A phenylalanine on a surface helix is the most distinctive residue of this site, flanked by two glutamates and a nonpolar patch. The target is a response regulator receiver protein from Desulfovibrionaceae, and the binder is a 67-residue minibinder.

Target: MKTVLLVDDEENLRFALSSWLTGQGLSVLTAASGEEALEIVRGDPAVAVAVLDVNMPGLNGIETLAALKALRPELESIIVTGYPTVEYALEGQRLGASEYLSKPCDIHLLLEVVRKALSRAAQKPRWSNGPNDATGPVEAR

Starting binder: NSMPEEAKRIAEQLIEEILADPDGAGISADEVGILYQLYLDAADSGDVETANKIYNVLQSLYEKRRQ

The predicted pose of the binder on its target:
Amino acid sequence: MKTVLLVDDEENLRFALSSWLTGQGLSVLTAASGEEALEIVRGDPAVAVAVLDVNMPGLNGIETLAALKALRPELESIIVTGYPTVEYALEGQRLGASEYLSKPCDIHLLLEVVRKALSRAAQKPRWSNGPNDATGPVEAR
Amino acid sequence: NSMPEEAKRIAEQLIEEILADPDGAGISADEVGILYQLYLDAADSGDVETANKIYNVLQSLYEKRRQ
């Protein structure tokens, strides 16, 4: 089962969205900061999708995206921002964000976007990660 | 600079339900999702009073469930 990581520095809002997504049947982990998100992704290979709030102290969502993609290039990433500008959208796309959503984001649209990202992650061959994985190609191409 | 009256009424009803529930155990994930959406809508419309009420009740619910 692939996991979505929700990154948001506001504990009550993070709790609320996490609770709702879990109620929709998703496996959800949460991080309060970009730094915590990096630690979780480093330690948990099941994390396939990250939902990043841009408005965080310290590492913001764009900076967190850059660090996460350096750590795990195949990670699906969704940027959510209350200040959507063309510049932010272009920067997120340049850094490899899968989706870019503005607030107020319809939470059912967010769920749809997350589910599609999880589906894309499930379609990637698990043993295509290294040159020494010779046994995998028969099953999921 | 204010949300529609029906949306405010829904928010107030959910806020009262949370405040009346000592553990927060009776609040469904769907109800939390509705409040979360209403918070975002209030903040976007500039309804600071409604946004603050929702923000604070979500903090209260989080604290009730945090153990």

All structures and binding outcomes here are computed predictions, with nothing measured. The binder's second and third helices face that phenylalanine, target Phe15, along with target Glu10, Glu11, Leu13, Ala16 and the Lys103 to Ile107 loop. Mutations always refer to the binder, and the starting design is the first running best.

## Design 1: positions 55 and 59

Carrying Tyr55Phe and Gln59Leu, the binder is predicted to bind far worse than the running best. Tyr55 hydrogen-bonds to target Glu10, and Gln59 to target Glu11. Neither new side chain can do that, which may explain why no reliable complex emerges.

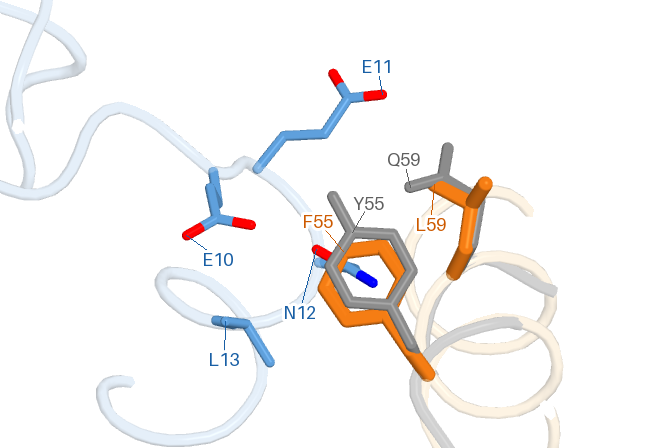
Tyr55Phe and Gln59Leu overlaid on the earlier pose near target Glu10 and Glu11, with old side chains gray, new ones orange and target residues blue. Here and below, any dashes link polar atoms that lie close in one sampled model; the discussion ignores those that don't recur across predictions.

## Design 2: positions 37, 44, 62 and 65

The Gln37Met, Asp44Pro, Tyr62Glu and Arg65Pro variant is predicted to show much weaker binding. Its placement is uncertain. Two prolines probably disrupt the helices, methionine cannot replace Gln37's hydrogen bond to the target Ile107 backbone, and Glu62 would face the like charge of target Glu11.

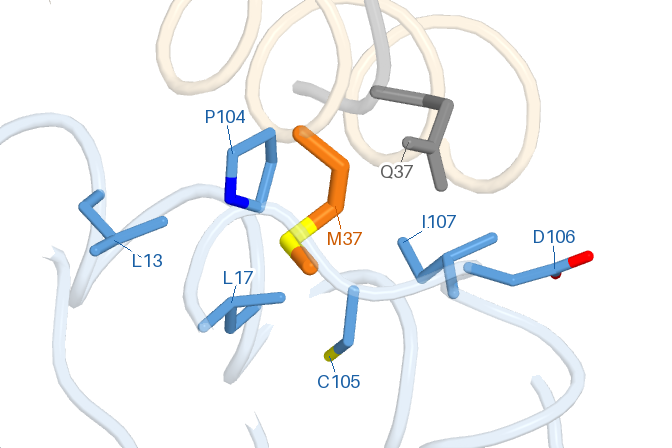
Gln37Met beside target Pro104 to Ile107.

## Design 3: positions 29 and 32

The Ala29Ser and Val32Ala variant, set against the running best, is a predicted equal. Position 29 still just grazes target Ser19, Trp20 and Gly23, and Ala32 keeps contact with target Ala16. Small residues seem acceptable here, although binder Asp30 loses its hydrogen bond to target Gln24. Neither mutation is kept.

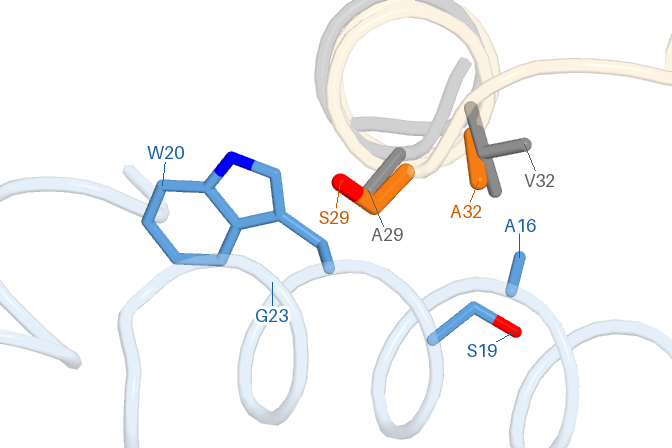
Ala29Ser and Val32Ala near target Ala16, Ser19 and Trp20.

## Design 4: positions 29, 55, 58 and 65

When you put Ala29Tyr, Tyr55Asn, Leu58Arg and Arg65Met into the binder, predicted affinity falls sharply. No dependable pose remains. Arginine brings charge to where Leu58 covers target Ala16, asparagine may be too short to reach target Glu10, and Tyr29 may crowd target Trp20.

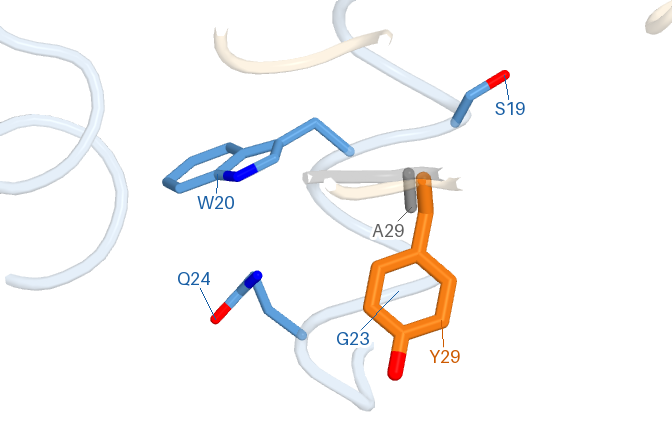
Ala29Tyr overlaid on the earlier pose near target Trp20 and Gly23.

## Design 5: positions 55 and 58

Carrying Tyr55Lys and Leu58Phe, the binder is predicted to bind better. Lys55 replaces the hydrogen bond to target Glu10 with a salt bridge, keeping the backbone hydrogen bond to target Asn12 and contact with Leu13. Phe58 covers both Asn12 and Ala16 of the target, where leucine reaches only Ala16. Charge pairing and broader packing could both contribute, and this becomes the running best.

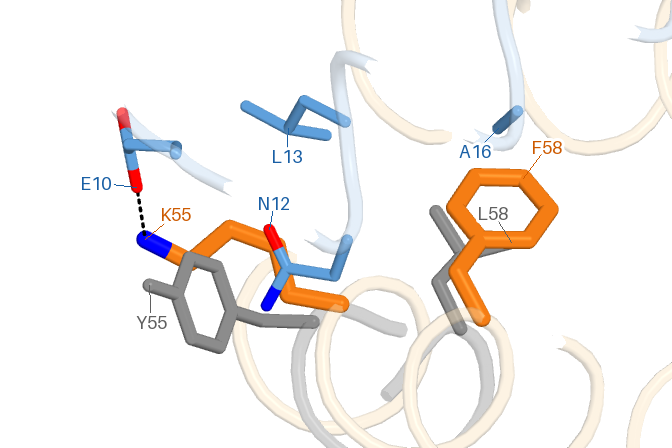
Tyr55Lys and Leu58Phe with target Glu10, Asn12, Leu13 and Ala16.

## Design 6: positions 36, 55, 61 and 65

The Tyr36Phe, Lys55Tyr, Leu61Ile and Arg65Ile variant is expected to bind much more weakly. The binder docks differently: positions 36, 55 and 65 lose stable contact, and position 61 moves from target Phe15 to Asn12. Tyr36 normally lies against target Leu13, Ala16, Leu17 and Ile107. Its hydroxyl might matter, but this combination cannot establish that.

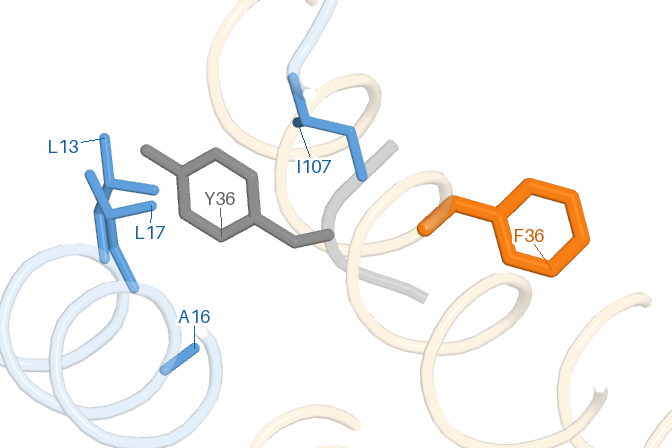
Tyr36Phe with target Leu13, Ala16, Leu17 and Ile107.

## Design 7: positions 40 and 62

The Leu40Glu and Tyr62Lys variant, set against the running best, is a weaker predicted binder. Glu40 keeps leucine's contact with target Pro104 and adds Lys103. Lys62 still lies against target Phe15, gaining a salt bridge to Glu11 and a hydrogen bond to Asn12. Meanwhile, binder Gln59 switches its hydrogen bond from target Glu11 to Asn12, and binder Tyr36 loses target Ala16. These contacts do not clearly explain the drop.

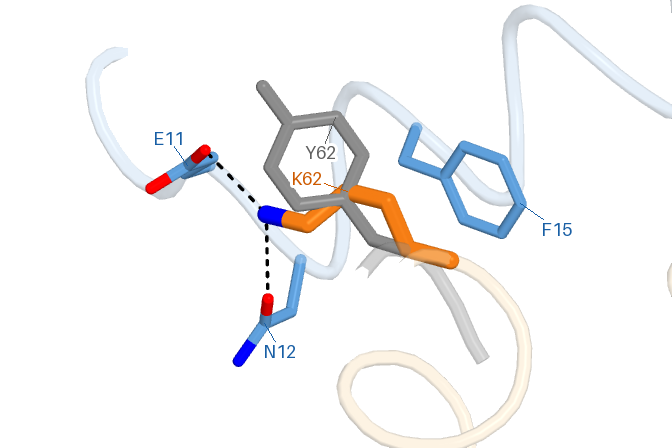
Tyr62Lys with target Glu11, Asn12 and Phe15.

## Design 8: positions 29 and 32

When you put Ala29Met and Val32Ala into the binder, expected affinity drops steeply. The complex cannot be placed with confidence. Ala32 is tolerated alongside Ser29 in design 3, so suspicion falls on methionine crowding target Ser19, Trp20 and Gly23, though the background also differs.

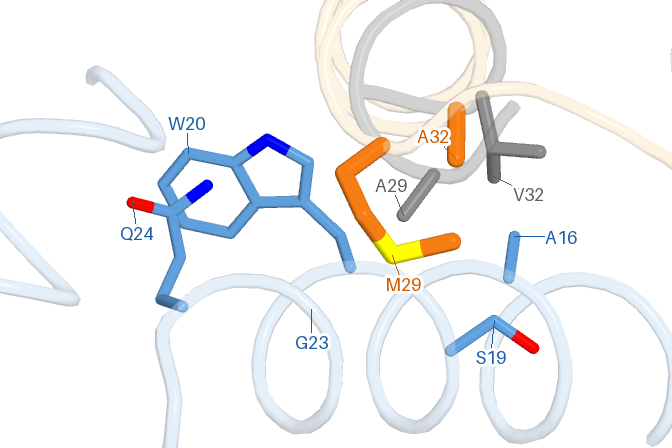
Ala29Met and Val32Ala near target Ala16, Ser19 and Trp20.

## Design 9: positions 32, 40, 59 and 62

Carrying Val32Ile, Leu40Glu, Gln59Gly and Tyr62Lys, the binder is predicted to beat the running best. Ile32 extends from target Ala16 to Ser19. Glu40 keeps target Pro104 and hydrogen-bonds to the Cys105 backbone, as binder Gln37 now does too. Gly59 gives up the hydrogen bond to target Glu11, which forms a salt bridge with Lys62. Binder Lys55 still touches target Glu10 but loses its salt bridge.

The only differences from design 7 are Val32Ile and Gln59Gly, so one or both account for the predicted reversal, perhaps through fuller packing or less crowding around target Glu11. All four mutations carry forward.

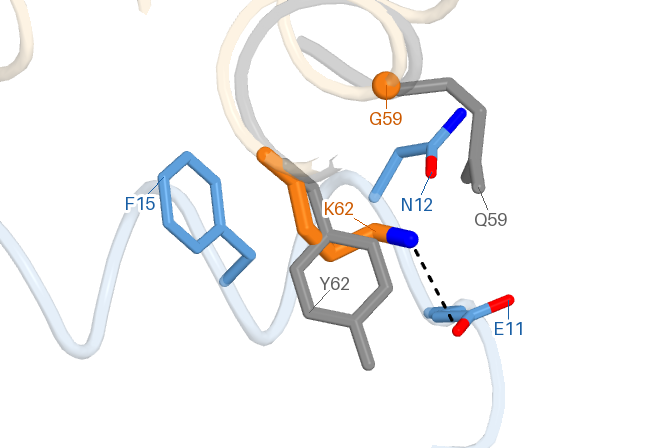
Tyr62Lys and Gln59Gly with target Glu11, Asn12 and Phe15.

## Design 10: positions 33, 40, 58 and 65

The Gly33Trp, Glu40Lys, Phe58Leu and Arg65Tyr variant is predicted to show far weaker binding. No convincing pose is found. Gly33 skims target Trp20 and Ile107, probably leaving no room for tryptophan. Lys40 also cannot accept a backbone hydrogen bond, and Leu58 offers less packing surface.

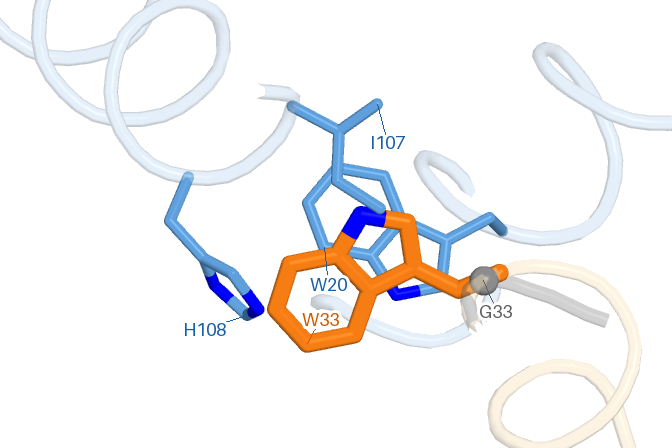
Gly33Trp overlaid on the earlier pose near target Trp20, Ile107 and His108.

## Design 11: positions 36 and 62

The Tyr36Glu and Lys62Met variant, set against the running best, is a much weaker predicted binder. Its docking is unresolved. Glutamate would put a charge into the nonpolar patch around target Leu13 and Leu17, while methionine cannot form the salt bridge to target Glu11. Either could be costly.

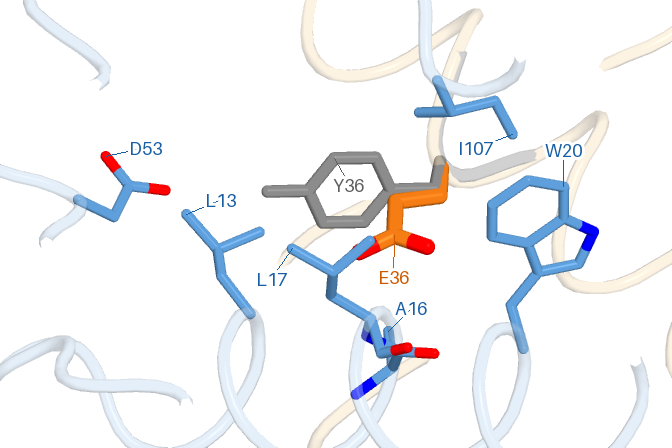
Tyr36Glu overlaid on the earlier pose near target Leu13, Leu17 and Asp53.

## Design 12: positions 33 and 55

When you put Gly33Leu and Lys55Phe into the binder, predicted affinity plunges. There is no trustworthy complex to inspect. Leucine plausibly collides with target Trp20 or Ile107, and phenylalanine leaves target Glu10 without a polar partner at position 55.

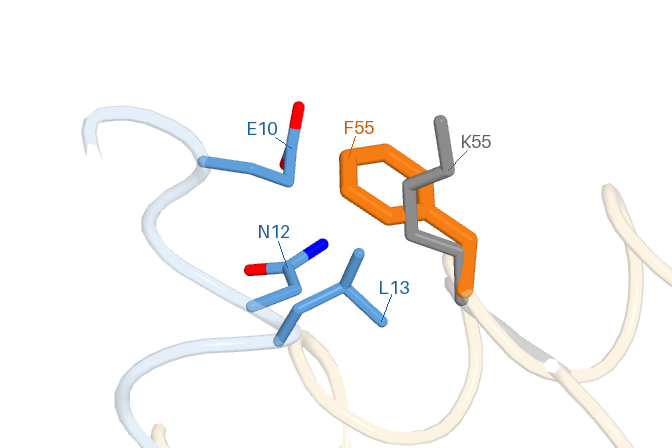
Lys55Phe overlaid on the earlier pose near target Glu10, Asn12 and Leu13.

## Design 13: positions 30 and 33

Carrying Asp30Gly and Gly33Asn, the binder is expected to bind far worse. Again the pose is uncertain. Gly30 removes the hydrogen bond to target Gln24, but design 3 loses that bond without apparent cost. Crowding at position 33 or a less stable helix seems more likely.

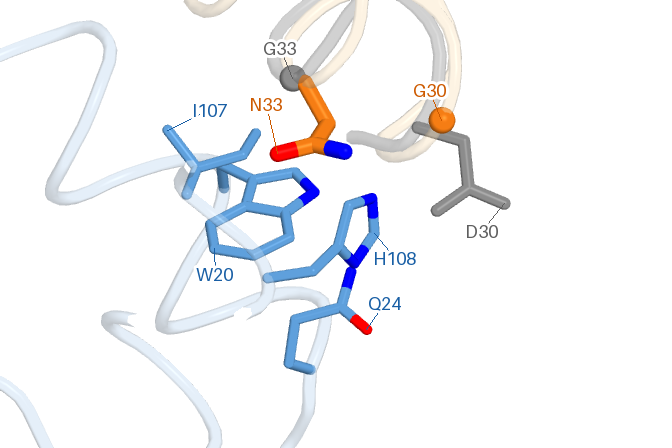
Gly33Asn and Asp30Gly overlaid on the earlier pose near target Trp20, Gln24 and Ile107.

## Design 14: positions 30, 39, 40 and 62

The Asp30Ser, Tyr39Phe, Glu40Lys and Lys62Arg variant is predicted to bind far more weakly. Arg62 keeps the salt bridge to target Glu11, and Phe39 keeps target Leu13 while adding Pro104. However, Ser30 loses target Gln24, and Lys40 hydrogen-bonds to the target backbone at Pro104 instead of Cys105. Binder Gln37 also loses its bond to target Cys105. A poorer fit to this loop is possible, but the contacts hardly explain so large a drop.

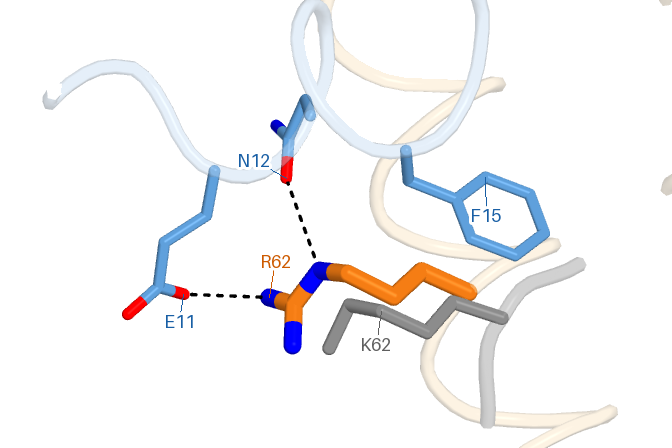
Lys62Arg with target Glu11, Asn12 and Phe15.

## Design 15: positions 36 and 58

The Tyr36Met and Phe58Pro variant, set against the running best, is predicted to be far weaker. It has no well-defined pose. Both aromatic rings covering target Leu13 and Ala16 are gone, and proline probably distorts the binder's third helix.

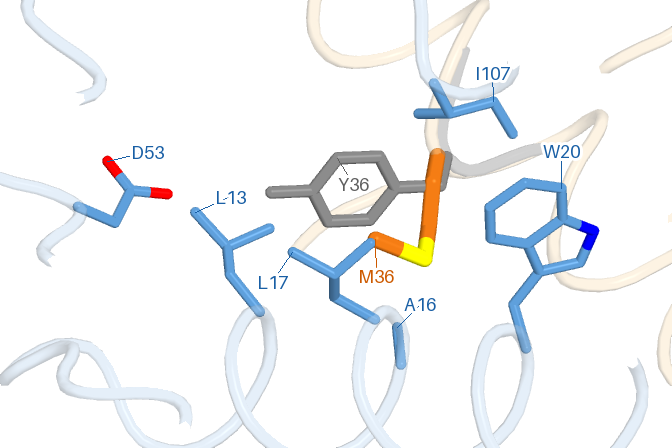
Tyr36Met overlaid on the earlier pose near target Leu13, Ala16 and Ile107.

## Design 16: positions 3, 40, 44 and 65

When you put Met3Leu, Glu40Met, Asp44Ala and Arg65Leu into the binder, predicted affinity holds. Position 3 stays off the interface. Met40 trades the backbone hydrogen bond for packing along target Lys103 to Cys105, Ala44 keeps target Pro104, and Leu65 meets target Phe15 more fully than arginine does. Binder Lys55 regains its salt bridge, while Tyr36 loses target Ala16. The changes seem to balance, and none is kept.

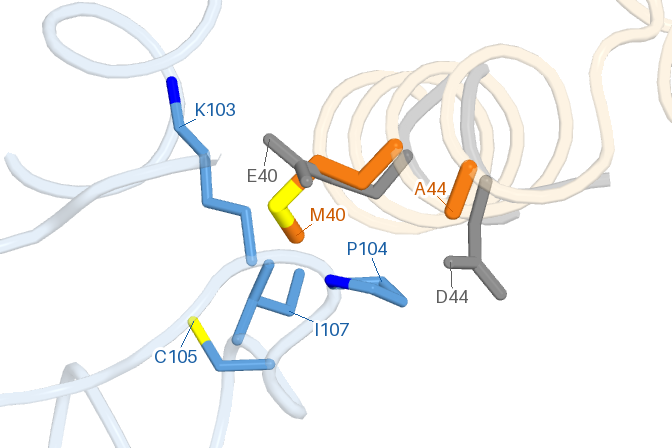
Glu40Met and Asp44Ala with target Lys103, Pro104 and Cys105.

## What the target wants

The overall best is design 9, which has a confidently modelled interface and is predicted to bind better than the start. It carries Val32Ile, Leu40Glu, Tyr55Lys, Leu58Phe, Gln59Gly and Tyr62Lys.

Final binder: NSMPEEAKRIAEQLIEEILADPDGAGISADEIGILYQLYEDAADSGDVETANKIKNVFGSLKEKRRQ

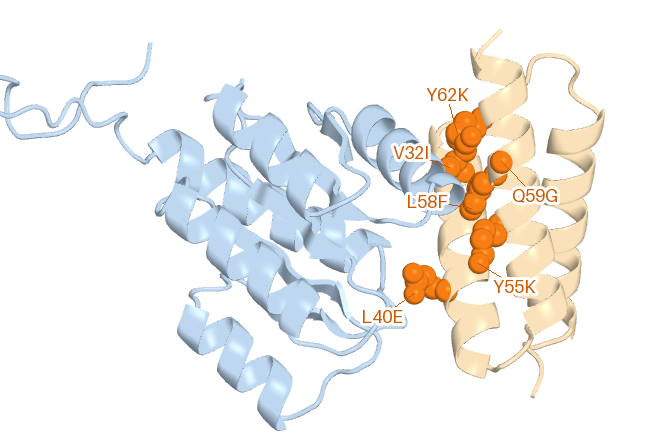
The final complex, with the target pale blue, the binder pale orange and side chains differing from the start as orange spheres.

The predictions favor a nonpolar center, with binder Tyr36 and Phe58 over target Leu13 and Ala16, supported by Ile32, Tyr39 and Leu61. At the acidic edge, they favor lysine at binder position 55 near target Glu10, and lysine at 62 near target Glu11 when accompanied by Ile32 and Gly59. Binder Gln37 supplies hydrogen bonds to the target loop's backbone, while position 40 accommodates glutamate or methionine.

Since mutations come in groups, the cautions are inferences. The predictions favor keeping binder position 29 small and Gly33 unchanged, and avoiding helix prolines, charges at 36 or 58, phenylalanine at 55 and lysine at 40.